The target is the hydrogenase maturation factor HypA from Enterobacteriaceae, a protein that helps deliver nickel to hydrogenases. The site spans its N-terminal helix, a neighbouring helix and the edge of a strand near its C-terminus.

Target sequence: MHELSLAQGVIQLLEDQAATGHFQRITHVWLDVGALACVELSSLQFGLEVARRGTVASDAQFHIDIVPAQGWCFACNTAFRAEQHALPCPHCGSWEIQIDKGNAMRVREMEVE

Starting minibinder, 72 residues: QALEIDANKKTGRSGSPAEQRRQLIKVFNRAKDLMAEIEAAEGEISEAQKAKYRRIFEKHKADFIEDMRALQ

A model of the two together, with the target as the first chain:
Amino acid sequence: MHELSLAQGVIQLLEDQAATGHFQRITHVWLDVGALACVELSSLQFGLEVARRGTVASDAQFHIDIVPAQGWCFACNTAFRAEQHALPCPHCGSWEIQIDKGNAMRVREMEVE
Amino acid sequence: QALEIDANKKTGRSGSPAEQRRQLIKVFNRAKDLMAEIEAAEGEISEAQKAKYRRIFEKHKADFIEDMRALQ
Repeated sequence: MHELSLAQGVIQLLEDQAATGHFQRITHVWLDVGALACVELSSLQFGLEVARRGTVASDAQFHIDIVPAQGWCFACNTAFRAEQHALPCPHCGSWEIQIDKGNAMRVREMEVE
Repeated sequence: QALEIDANKKTGRSGSPAEQRRQLIKVFNRAKDLMAEIEAAEGEISEAQKAKYRRIFEKHKADFIEDMRALQ
């Protein structure tokens, strides 16, 4: 996983939002990181420190939350939370499951000036 | 505003190989500058924390080398 590249992508999204929304400074950013994304948190935090320099987010406070993926079991028709790849339904052991958006990283919210 | 990045993609690199190499070098130079600042911080960052940042930096350096080789 290349956390420096991910961090650069986040900062680019924030810069794009600032250009579109006509704000010049971001004070807070809340990031959701999918539990199945295999992102090392300390490496991502370092990458954000690197990437934010000289941008609208240069002084922003970053808040990072690890979010479990949503799973559905078709055998027992139950929802479950997934925090690891390649595990069966925790309720019945079936492999007839679907995991959604476990590898996503999302800007949930930002505060701007 | 759904601002999502697929963490499993090698995203954000576009343009010619030469342009991609230039972007990689630019971002990695910024990482080196930050690491130099961390090393120079007296009294603000403990030696244990500096050691942690060094390990993180070495990971980013390994990733950078891998990416540069892929663009040969």

All structures and binding outcomes here are computed predictions, and none has been measured.

In the starting design, binder L3 and I5 pair with the target strand. The binder's first helix sets V27, A31 and L34 against a patch formed by target L4, F46 and V50. Its second helix runs past target F46 toward H2 and E3. Each step is compared with the parent sequence, the best design up to that point.

Step 1 is I38L, in the binder's first helix, where isoleucine only grazes target F46. The substitution leaves predicted affinity as is. Leucine makes the same marginal contact, so moving the side-chain branch seems to matter little here. The parent keeps I38.

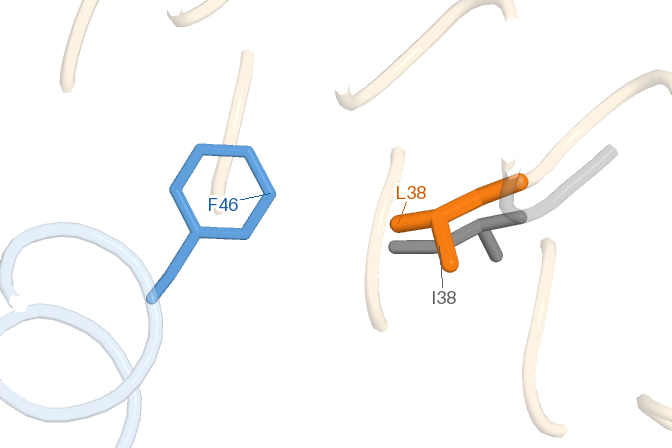
I38L beside target F46, with the old side chain in gray, the new one in orange and target residues in blue. These views use one predicted model apiece and draw its polar contacts as dashes; the description keeps to bonds found in a majority of the models.

Step 2 is E4I, on the binder strand, where glutamate lies against target R106. Applied to the parent sequence, it is modelled as binding-neutral. Isoleucine hardly reaches R106, and binder I56 comes away from target S43. An acid beside this arginine appears dispensable, though E4 stays.

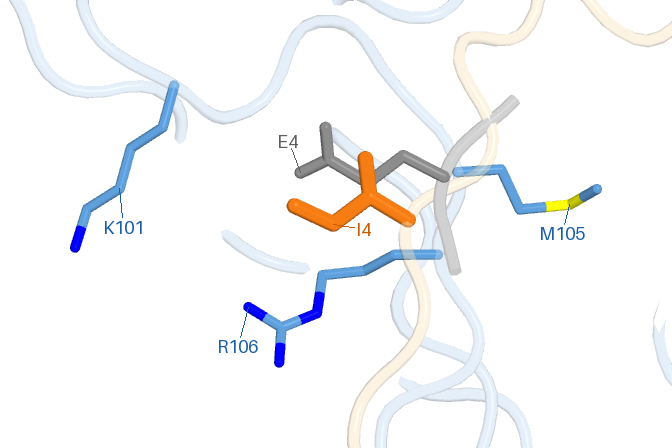
E4I with target K101, M105 and R106.

Step 3 is R30K, in the first helix, where arginine brushes target Q8, V50 and A51. The predicted outcome is a gain of affinity. Lysine rests on V50 and hydrogen-bonds to the target backbone at A51 and R53. The charge is unchanged, so the likely reason is fit: a compact amine may reach the carbonyls at the end of the target helix more easily than a broad guanidinium. K30 is carried forward.

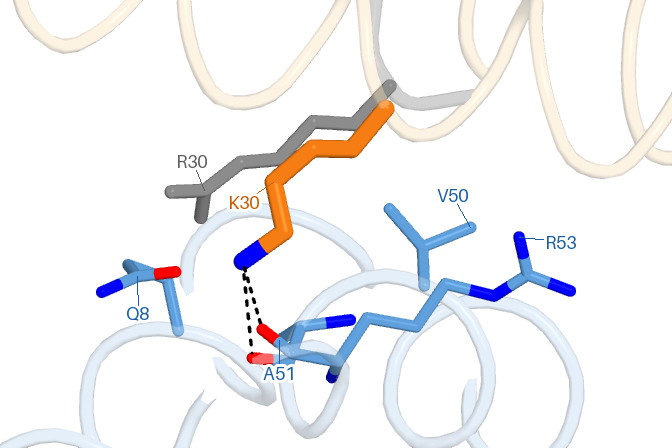
R30K with target Q8, V50, A51 and R53.

Step 4 is L3K. This strand leucine contacts target L13 and Q17 and shares a backbone hydrogen bond with target V107. In the variant, the computed strength of the interaction is preserved. Lysine has only a faint contact with target M110, and binder I5 leaves target L13. The contacts do not explain why these losses are tolerated. L3 stays.

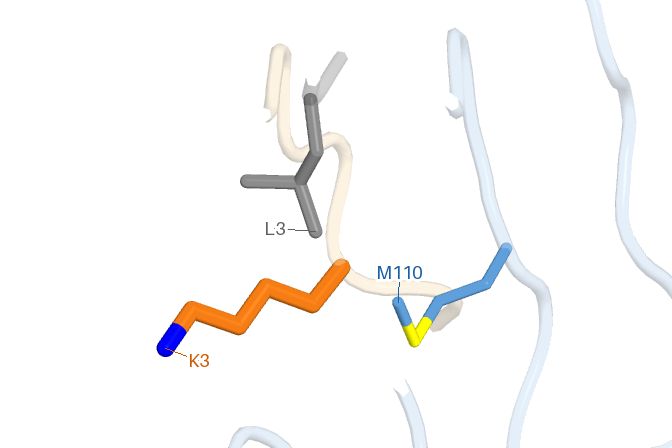
L3K near target M110, with the old binder overlaid on the new pose.

Step 5 is E37W, replacing a first-helix glutamate that forms a salt bridge with target R53. The substitution weakens predicted affinity. Tryptophan finds no lasting contact with the target, so the design probably gives up a charge pair and gets nothing back from the large ring. The parent keeps E37.

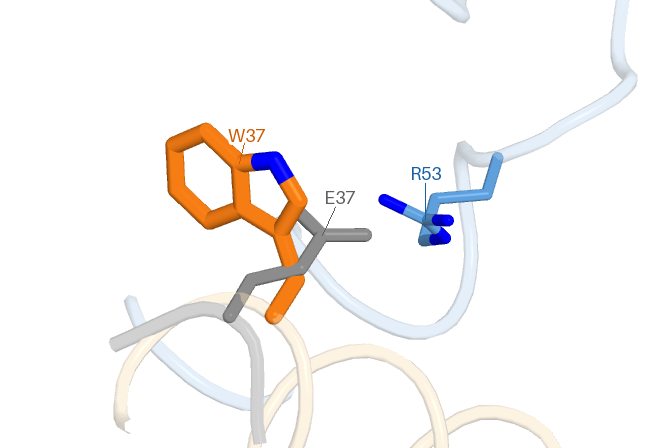
E37W beside target R53.

Step 6 is A7M, in the loop after the binder strand. Alanine sits against target A37 and pairs through its backbone with target N103. Applied to the parent sequence, A7M is predicted to be neutral. Methionine lies against target M105 instead, which may be an even exchange of contacts. It is not carried forward.

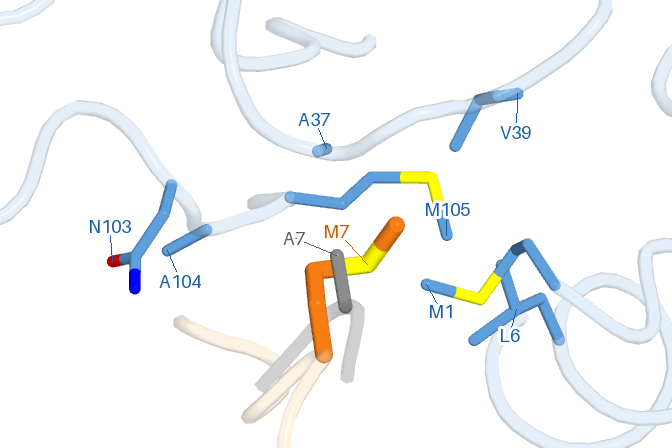
A7M among target residues including A37, N103 and M105.

Step 7 is A2S, near the binder's N-terminus, where alanine just reaches target V107. The computed outcome is no change in affinity. Serine skims target R106 and R108, and its hydroxyl apparently finds no useful partner at this loosely engaged position. A2 stays.

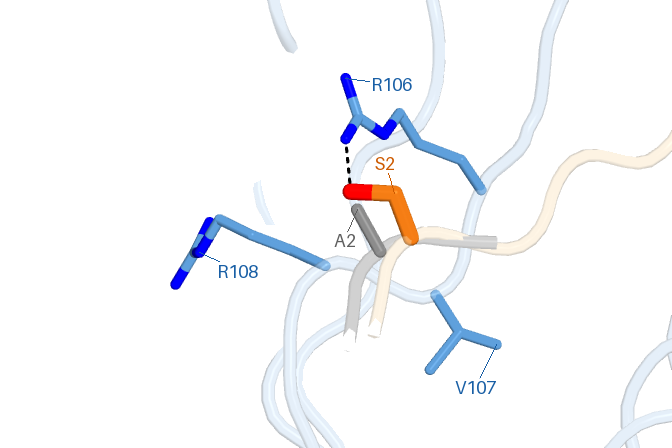
A2S with target R106, V107 and R108.

Step 8 is A7V/H60P. Binder A7 contacts target A37 and N103, while H60, in the second helix, nestles among target E3, L4, S43 and F46 and hydrogen-bonds to the S43 backbone. In this variant, predicted binding is preserved. Valine meets target V10 and M105 and pairs with the M105 backbone, while proline retains only F46. Elsewhere, binder A31 and M35 gain contact with F46 and binder K59 settles against target E3. Binder Y53 loses F46, and the hydrogen bonds from binder K30 to target R53 and binder E66 to target H2 disappear. Proline usually distorts a helix, so gains may be offsetting losses, but the two substitutions cannot be judged separately. Neither is kept.

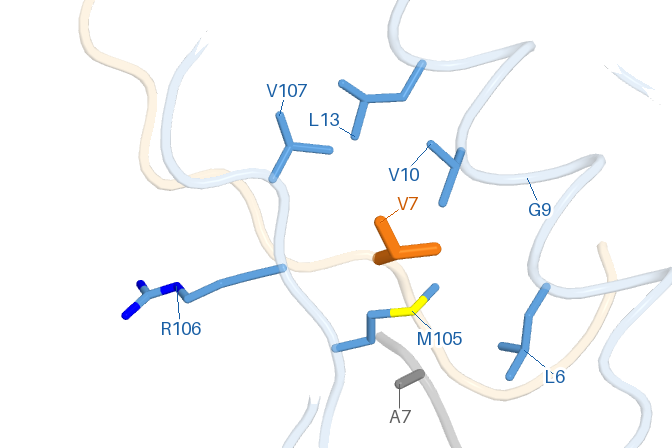
A7V near target V10, L13 and M105, with the old binder overlaid on the new pose.

Step 9 is L34M, in the first helix, where leucine lies across target F46, E49 and V50. The substitution improves predicted affinity. Methionine holds those contacts and extends to target R53, while binder V27 closes on target A51 and binder D67 on target H2. A longer, unbranched chain probably follows this surface better. M34 joins K30 in the parent sequence.

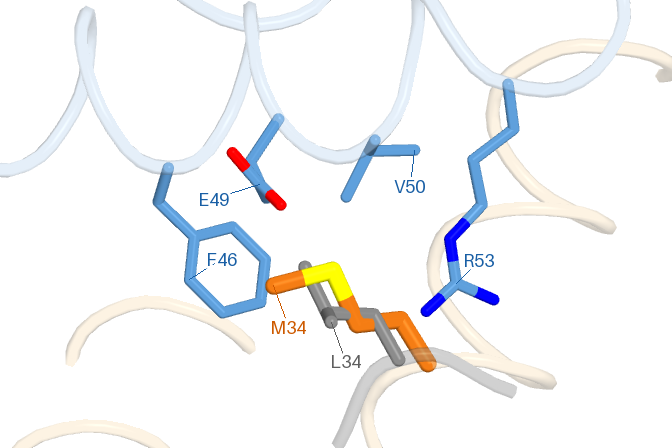
L34M with target F46, E49, V50 and R53.

Step 10 is K30R, restoring the starting residue where lysine contacts target V50 and bonds to the backbone of A51 and R53. Applied to the parent sequence, it is predicted to disfavor binding. Arginine only brushes those residues, although binder I56 gains contact with target S43. Together with step 3, this suggests that lysine's backbone hydrogen bonds matter beyond its positive charge. K30 stays.

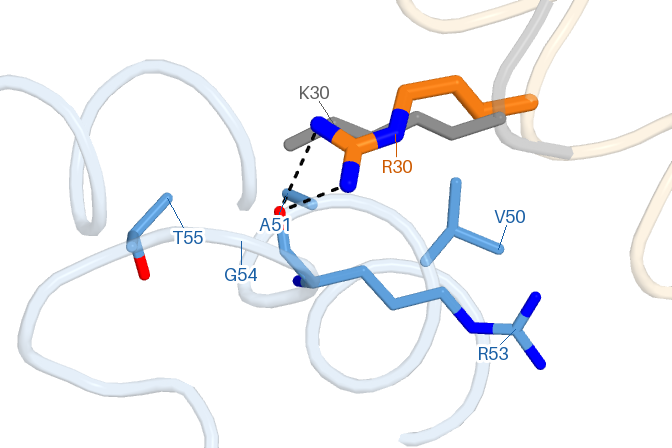
K30R with target V50, A51, R53, G54 and T55.

Step 11 is E4D/I5F, both on the binder strand. In the current parent, E4 lightly touches target R106 and I5 rests on target L13. The predicted outcome is unchanged affinity. Aspartate grazes target R108 and E109, and phenylalanine grazes target V107 and R108. The strand seems to shift along the target, and the contacts do not show why its looser fit costs nothing. The pair is set aside.

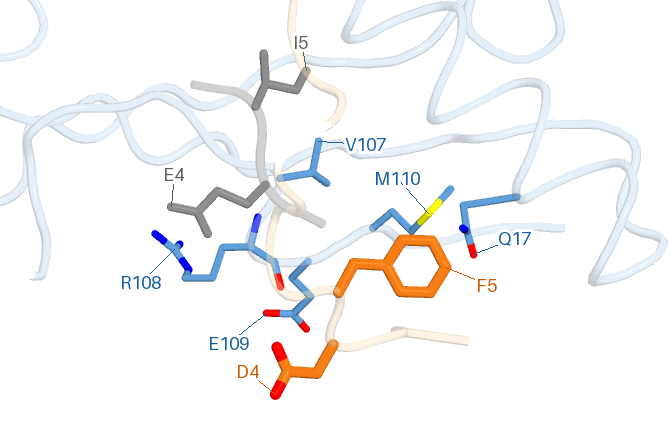
E4D/I5F near target V107, R108 and E109, with the old binder overlaid on the new pose.

Step 12 is D67Q, late in the second helix, where aspartate lies against target H2 and hydrogen-bonds to it. In this variant, the modelled interaction is weakened. Glutamine still touches H2 but bonds to target S5 instead, and binder E66 no longer leans on H2. A short carboxylate probably holds this histidine better than a longer, neutral amide. The parent keeps D67.

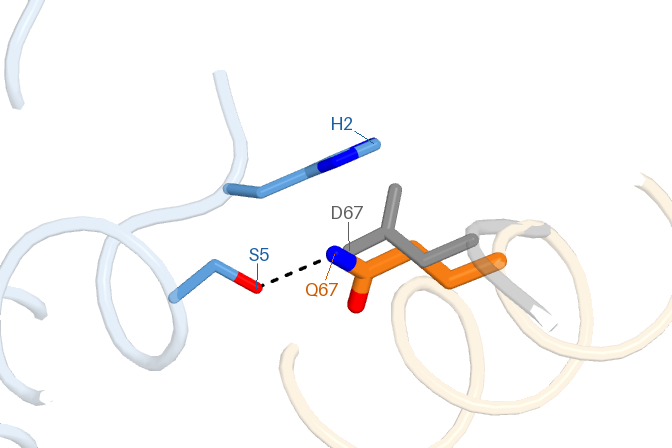
D67Q with target H2 and S5.

Step 13 is E66G, at the adjacent glutamate, which also contacts and hydrogen-bonds to target H2. The substitution lowers predicted affinity. Glycine makes no persistent target contact, and binder D67 loses its close fit against H2. The likely cause is a looser hold on the histidine, perhaps compounded by glycine's tendency to destabilize helices. E66 stays.

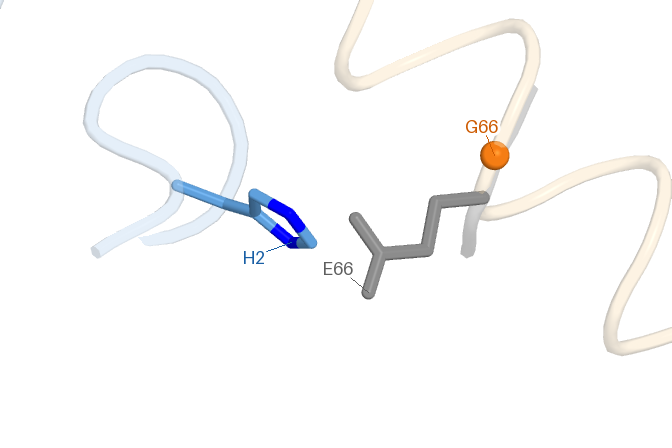
E66G beside target H2.

Step 14 is M34R, where methionine spans target F46, E49, V50 and R53. Applied to the parent sequence, it is predicted to favor binding. Arginine still covers F46, V50 and R53 and adds a salt bridge to E49. Binder L24 and F28 gain contact with target S5 and L4 respectively, while binder A31 loses V50. Arginine's aliphatic stem plausibly does methionine's job, and the new charge pair appears to outweigh the nearby positive charge of target R53. R34 is carried forward.

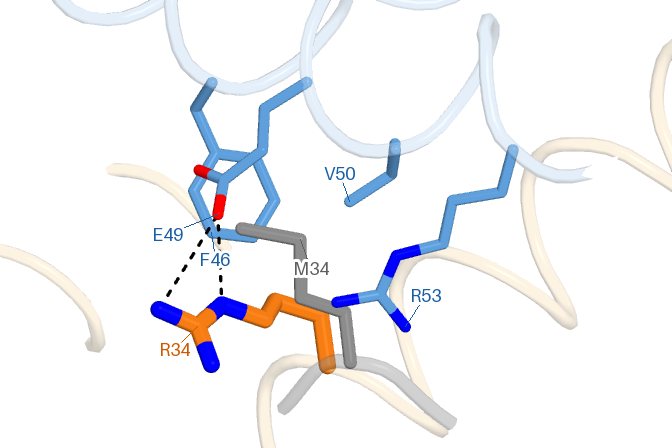
M34R with target F46, E49, V50 and R53.

Step 15 is F28Y, in the first helix, where phenylalanine now rests against target L4. The expected affinity is about the same. Tyrosine keeps only a slight touch on L4, which suggests that this contact contributes little. The parent keeps F28.

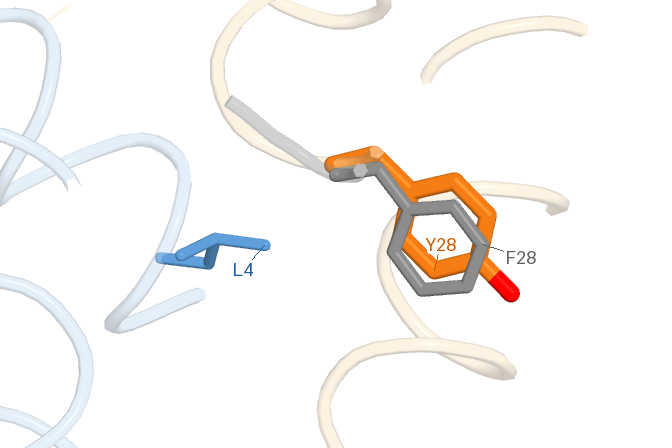
F28Y beside target L4.

Step 16 is N8I/H60M. Binder N8, in the loop, skims target A104 and M105, while H60 contacts target E3, L4, S43 and F46 and bonds to the S43 backbone. In this variant, the predicted interaction is weakened. Isoleucine hardly reaches M105. Methionine retains L4, S43 and F46 but loses E3 and the hydrogen bond. Elsewhere, binder L3 meets target V112, binder I5 pairs with the backbone of target R108, and binder I56 gains target S43, while binder L24 leaves target S5. The missing hydrogen bond may contribute, but the proline variant lacks it too without a net penalty, so N8I or the altered strand pairing could also be responsible. Neither substitution is kept.

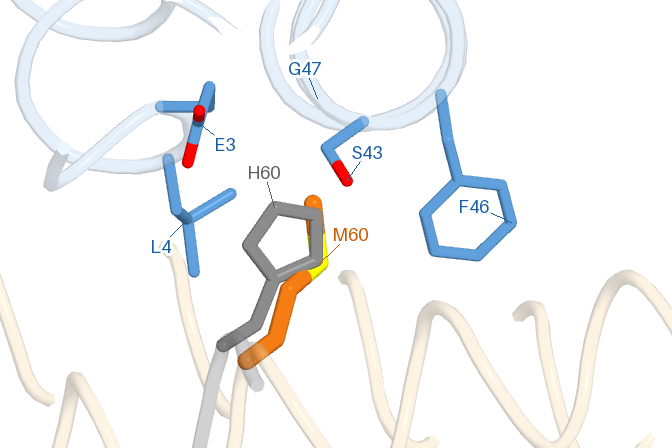
H60M with target E3, L4, S43, F46 and G47.

Step 17 is R13L/H60Y. Binder R13, in the loop, just reaches target S5, and H60 again sits among target E3, L4, S43 and F46. The substitutions together improve predicted affinity. Leucine lies against target Q8. Tyrosine contacts target L4 and F46 and hydrogen-bonds to the backbone of both S43 and G47. Binder A2 gains target R106 and binder I5 gains target G9 and M105, while binder F28 leaves target L4. A ring tipped with a hydroxyl plausibly suits a hydrophobic hollow lined with backbone groups, but the leucine may contribute as well, and neither is tested alone. Both are carried forward.

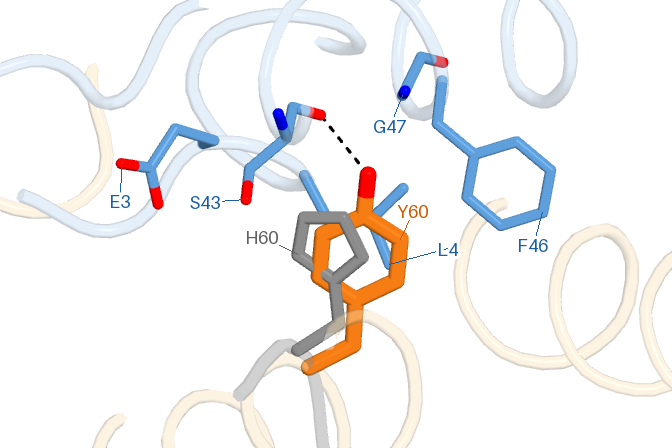
H60Y with target E3, L4, S43, F46 and G47.

The best design of the series is R13L/R30K/L34R/H60Y relative to the start. Its predicted binding is far better than that of the starting design, and its interface is modelled with confidence.

Final sequence: QALEIDANKKTGLSGSPAEQRRQLIKVFNKAKDRMAEIEAAEGEISEAQKAKYRRIFEKYKADFIEDMRALQ

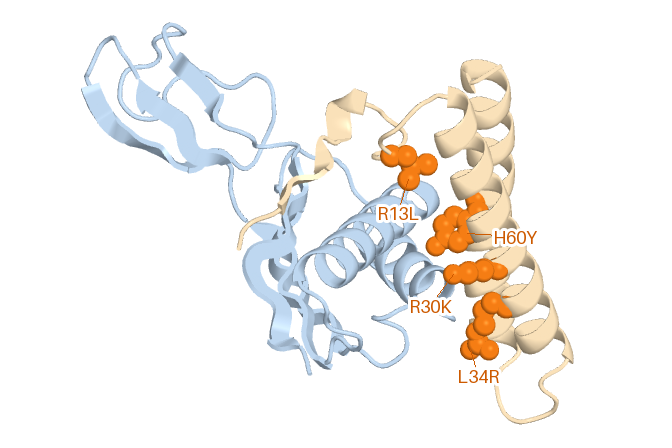
The whole final complex, with the target in pale blue, the binder in pale orange and the side chains that differ from the start as orange spheres.

The predictions favor a binder that covers the hydrophobic patch at target L4, F46 and V50 with side chains that also make polar contacts at their tips. On the first helix, that means lysine at binder position 30 to reach the backbone of target A51 and R53, arginine at 34 to cross the patch and pair with target E49, and glutamate at 37 opposite target R53. On the second helix, they favor acidic residues at 66 and 67 around target H2. Tyrosine at 60 is favored in combination with leucine at binder position 13.

The binder strand pairs with target M105 and V107 in the final model, yet it tolerates the substitutions tried, as do binder positions 2, 7, 28 and 38. The changes to avoid, by these predictions, are arginine at 30, tryptophan in place of the salt bridge at 37, glycine at 66, glutamine at 67, and isoleucine at 8 combined with methionine at 60.